The target is a bacterial DUF4286 domain-containing protein.

Target sequence: MATVLFMVKASIPKEKEEAFNRWYDEVHVPMFLQFNGAVSARRYKAILGEDKYQYLAMYELKDEATFQKLMDSDHFKALKADYDAKFGSVSERARVAYVQVFP

Starting nanobody (VHH), numbered sequentially along the chain: QVQLVESGGGLVQPGGSLRLSCAASGFDISDAFLNWVRQPPGKGLEWVSGISMLSGFKTYADSVEGRFTIIRDNDKKMVYLQMTSLKTEDTAVYYCARYSVRDGRLRIDHEGQGTQVTVSS

A model of the two together, with the target as the first chain:
């Protein structure tokens, strides 16, 4: 069954970075993972090139149907609302998703 | 130091109600993903319900949705499972469990000793 990678890039000012990363790792990622069909999550920091977004959250979902359920869910609405309440005024995001084509 | 202690199990007739309690200590439960899991006789663990850290968003297994309610009381450091319309297939040992992220995945990192729920006519 083909999985989906849902990727969220984020910017954050340097002075907010420590609090942002702690909250993201300890609260936001675990909250995402409680959605049924969320498989794994990892976060990455940009190391090459100039990018508006310093951080990438990479979420694996078990299939495309699960991804569509997530996008339509109150769970995802709650995730977005919490992010916006805590960092929305200082952090920009870009979202993209890919369906697995290999293997 | 982390401790989860379940109570409130017992014998009940089909259609009856019980409320399970979980006393938590050694961590801030508002910062934790707390869940009820159960082990029916002769079977493995199955997930029942969870309550997200922070806002308390609630999730349920299909088999219990509409019948069970998970409740968190941060001030008393308690999590409850209000069970109604109980069925014989709800017979199990019920555990309160804390999940955490390990290797990018959620897994149980602490659980209590469990409390027995028996539903029989």

All structures and binding effects described here come from computational prediction, and none is measured.

The first variant carries R105S in the binder's CDR3 loop, where the arginine lies against S40 on a target strand. Predicted binding is sharply reduced, and the binder can no longer be placed reliably. Serine is probably too short to maintain the contact with this strand. The starting design remains the reference.

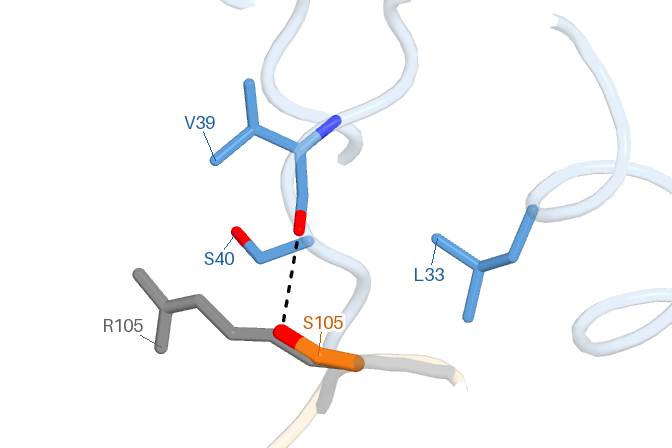
R105S near target L33, V39 and S40, with the old side chain in gray, the new one in orange and target residues in blue. Each close-up shows one of several predicted models, with close polar atoms joined by dashes; the text follows the consensus of the predictions, so the two can differ.

F33Y adds a hydroxyl to a CDR1 ring that contacts Q34 on a target helix. The variant comes out ahead in the prediction and becomes the reference. Y33 keeps Q34 and also reaches target M31, while binder D31 gains contact with target W23 and a salt bridge to K86. The longer, more polar ring may seat the whole loop better.

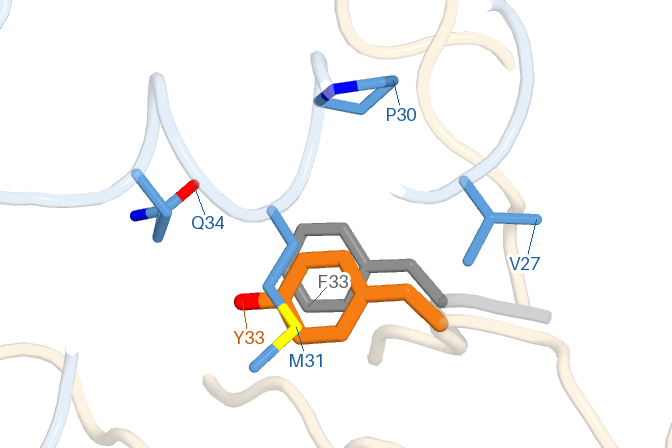
F33Y with target V27, P30, M31 and Q34, the old binder superimposed on the new pose.

In CDR2, S55E replaces a serine that hydrogen bonds to target D82 through both backbone and side chain. The replacement is computed to be unfavorable. E55 finds no lasting partner, and binder D31 loses its packing against target W23 and K86, along with the salt bridge. A carboxylate beside D82 probably exchanges hydrogen bonding for repulsion.

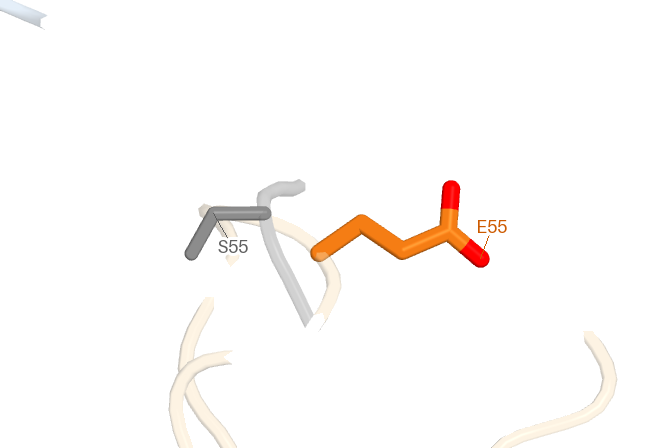
S55E with the old binder superimposed on the new pose and no target residue close enough to draw.

The next variant combines R98K, at a position with no persistent target contact, and G104S, whose glycine forms a backbone hydrogen bond with target A41. It underperforms in silico. K98 makes no lasting contact, while S104 keeps the bond and touches target R42. Binder V101 gains target V29, but binder D103 loses its backbone bond to R42, and D31 its packing against target K86. The serine may crowd the strand, although its effect is not isolated.

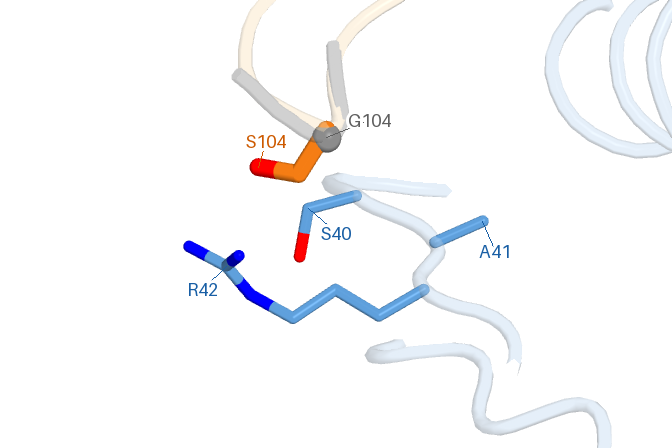
G104S beside target S40, A41 and R42.

S52A and R105V each remove a hydrogen-bonding side chain. In the reference, S52 touches target M31 and bonds to D82, and R105 bonds to the backbone of target V39. The pair comes out behind in the prediction. The pose shifts, leaving A52 grazing target Q34 and V105 against S40, while binder D31 loses its packing and salt bridge. Either missing hydrogen bond could be responsible.

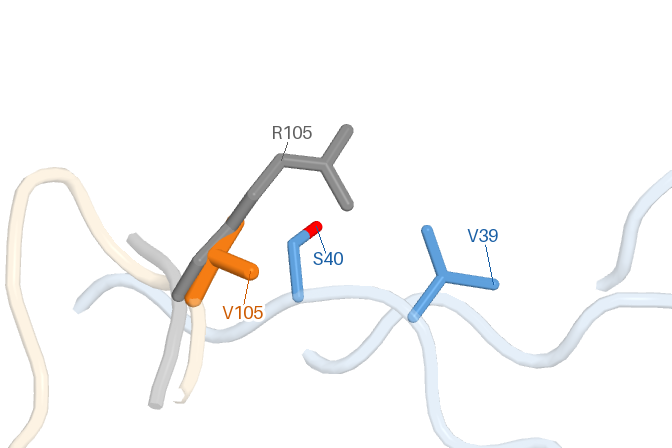
R105V beside target V39 and S40.

D31L is tested together with R98Y. Binder D31 contacts target W23 and K86, with a backbone hydrogen bond to the first and a salt bridge to the second, whereas R98 has no regular partner. The combination is computed to be strongly unfavorable and yields no dependable pose. Leucine cannot pair with the charge of K86, though a tyrosine at the base of CDR3 may also be disruptive.

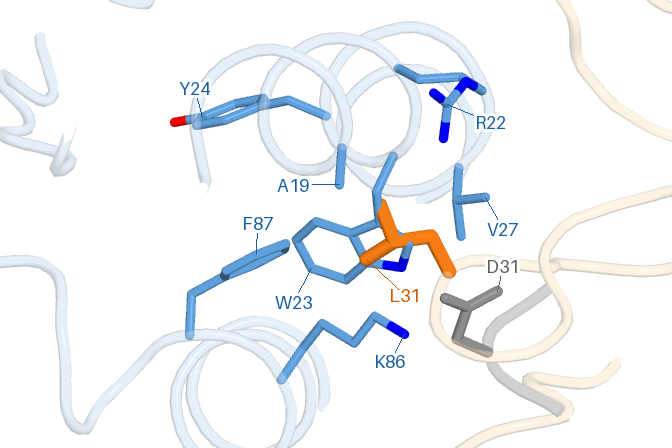
D31L laid onto the earlier design's pose, near target residues including W23, V27 and K86.

S55K replaces the serine bonded to target D82, and the accompanying V101F enlarges a CDR3 residue resting on target P30 and L33. This variant falls far behind in the prediction. Its placement is too uncertain to assign contacts. Lysine may miss the short-range geometry of serine despite its complementary charge, or phenylalanine may be too bulky against the helix.

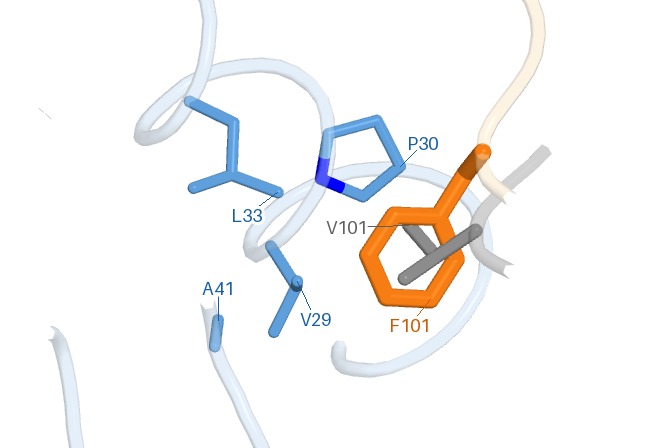
V101F among target V29, P30, L33 and A41.

S52R and S55D put charges in place of both serines that bond to target D82, one of which also touches M31. Predicted binding is greatly reduced. The binder adopts a different pose, with R52 bonding to the backbone of target L33, F35 and A38, and D55 only brushing N36. The original site probably cannot accommodate the bulk of arginine, the added negative charge, or both.

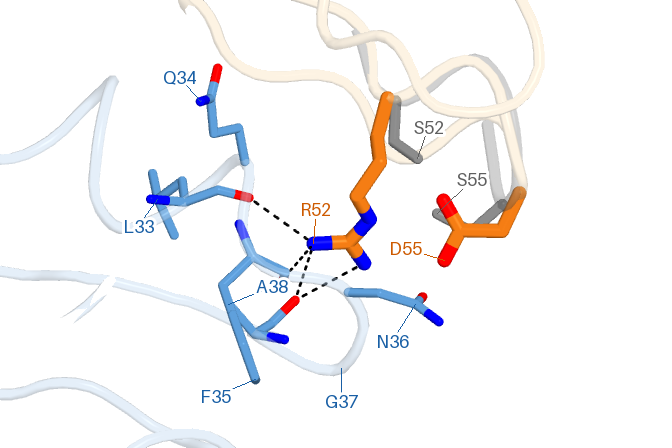
S52R and S55D near target L33 through A38, the old binder superimposed on the new pose.

Two leucines change in L54W with L106K. The first contacts target D82, and the second covers target P30, L33 and Q34. The variant underperforms markedly in silico. In a shifted pose, W54 touches target V27 and D82, while K106 keeps L33 and bonds to the backbone of L33 and F35. Binder D31 loses its packing and salt bridge. Poorer nonpolar coverage of the helix and displacement by tryptophan are both plausible causes.

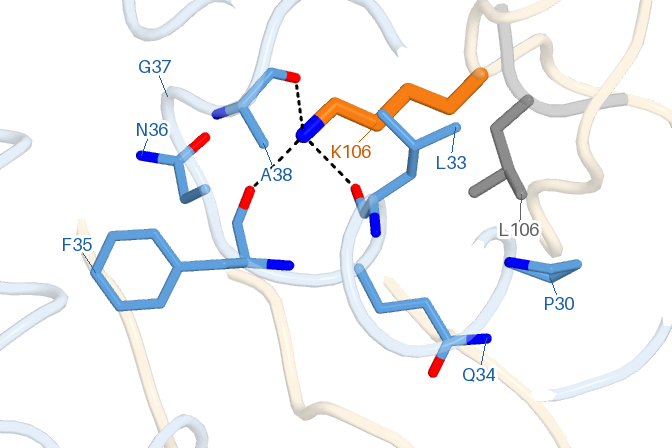
L106K near target residues including P30, L33, Q34 and F35.

D109L replaces an acidic residue late in CDR3 that has no sustained contact with the target. Predicted binding is improved, and the reference now carries F33Y and D109L. L109 also stays off the target. Elsewhere, binder F57 gains target M31 and binder Y99 loses its packing against Q34. These contacts do not explain the gain, which may reflect a change in loop conformation.

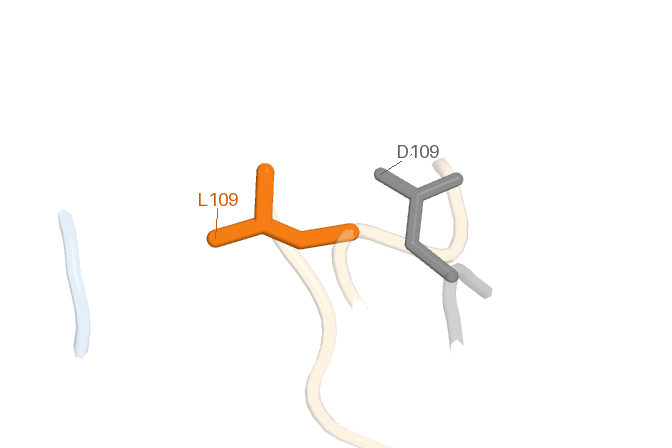
D109L, with no target residue near enough to be shown.

A32V enlarges a CDR1 residue in marginal contact with target V27. It comes out behind in the prediction. Valine engages V27 no better, and three neighboring contacts disappear: binder D31 and L54 with target K86, and binder Y33 with target P30. The branched side chain probably nudges these residues out of position.

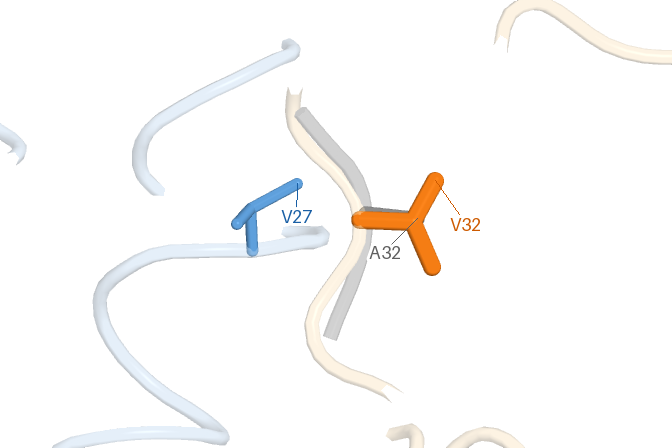
A32V next to target V27.

S52N alone lengthens the side chain that touches target M31 and bonds to D82. It is computed to be highly unfavorable. N52 still bonds to D82 but gives up M31, and binder L54 loses its contact with D82. The site therefore appears to depend on the small size of serine as well as its hydrogen bond.

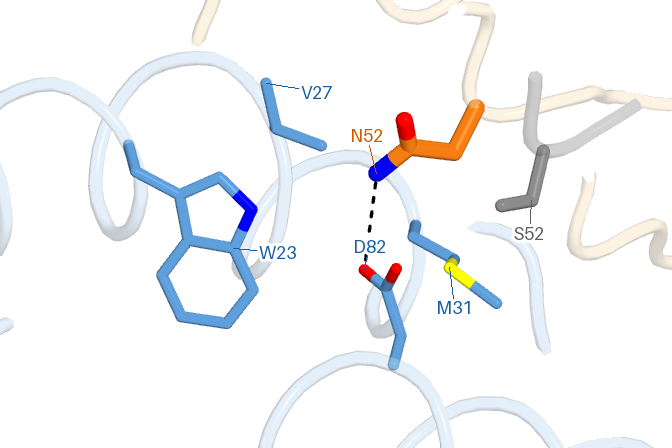
S52N among target W23, V27, M31 and D82.

S52V changes the same serine, this time with G104R at the glycine paired with the backbone of target A41. Predicted binding drops steeply. V52 keeps target M31 but cannot bond to D82, and R104 leaves the strand. Binder Y33, Y99 and V101 find new contacts at target V27, P30 and E26, respectively, while others vanish, including the bond from binder S55 to D82. Weakening two separate anchors likely outweighs these additions.

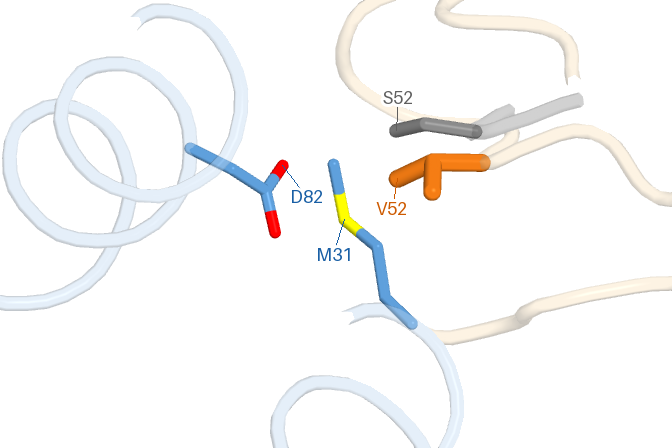
S52V with target M31 and D82.

Y99K replaces a CDR3 tyrosine that only skims target E26, P30 and Q34. The variant underperforms severely in silico, and no well-defined complex emerges. Such light contacts do not account for so large a loss. The ring may instead support the shape of the loop.

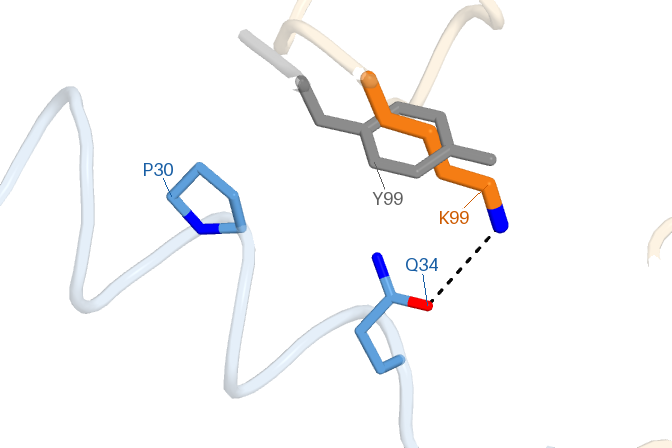
Y99K near target P30 and Q34.

L54I alters the branching of a side chain lying against target D82 and K86, and S100G trims a CDR3 serine with no stable target contact. The variant outperforms the reference in silico, and both replacements are carried forward. I54 keeps both contacts and adds target W23, while G100 lightly touches P30. Backbone hydrogen bonds from binder D31 to W23 and binder S55 to D82 reappear. Isoleucine may fit better between the helices, and glycine may relax CDR3, but their contributions cannot be separated.

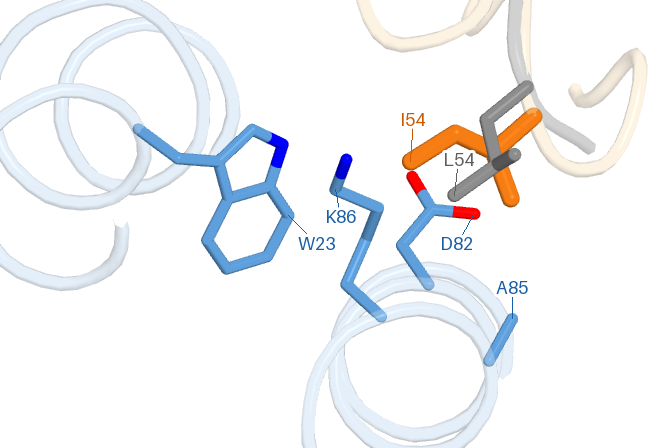
L54I among target W23, D82, A85 and K86.

R105L puts a nonpolar side chain in place of the arginine bonded to the backbone of target V39. Predicted binding is reduced. L105 rests on target S40 without that bond, and binder V101 picks up target V29. Together with the serine and valine variants, this suggests that the strand favors a long hydrogen-bond donor over simple packing.

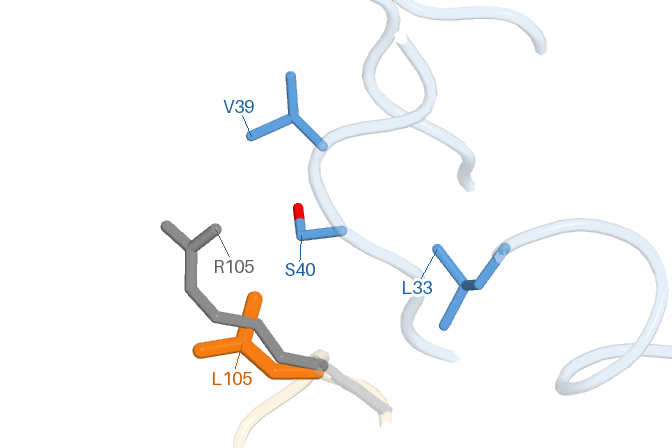
R105L beside target L33, V39 and S40.

The best design overall carries F33Y, L54I, S100G and D109L. It comes out far ahead of the starting nanobody in the prediction, and its interface is modelled with confidence.

Final sequence: QVQLVESGGGLVQPGGSLRLSCAASGFDISDAYLNWVRQPPGKGLEWVSGISMISGFKTYADSVEGRFTIIRDNDKKMVYLQMTSLKTEDTAVYYCARYGVRDGRLRILHEGQGTQVTVSS

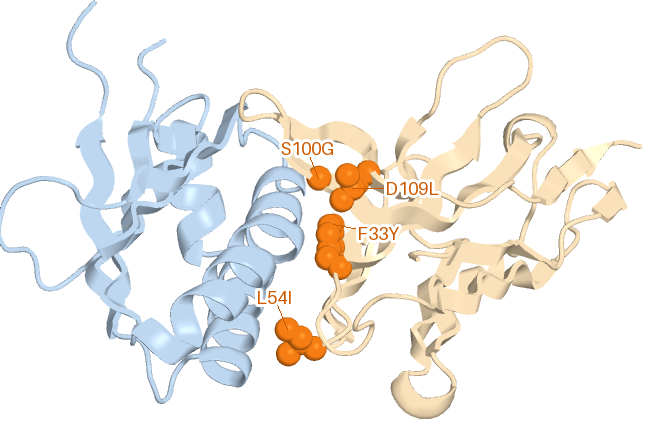
The final complex, with the target in pale blue, the binder in pale orange and side chains that differ from the start as orange spheres.

The predictions favor a binder that covers the target's helices while holding polar anchors on either side. Around target W23, D82 and K86, they favor an acidic residue at binder position 31, small hydroxyl side chains at 52 and 55, and an aliphatic residue at 54. Target P30, M31, L33 and Q34 are covered by the binder's aromatic Y33 and W47 and its medium-sized nonpolar V101 and L106. Binder F57 extends the interface to target D74, H75 and A78, and binder R98 forms a salt bridge with target E26 in the final model. At the strand, the preferred binder residues are G104 for backbone pairing with A41 and R105 for reaching the backbone of V39.

Binder positions with little direct contact also matter: the predictions prefer alanine at 32, tyrosine at 99 and leucine at 109, and accept glycine at 100 alongside I54. They argue against negative charge facing target D82, extra bulk at binder positions 32 and 52, and shorter side chains at 105. Larger residues at 54, 101 and 104, lysine at 106 and leucine at 31 also appear unfavorable, although that evidence comes only from paired replacements.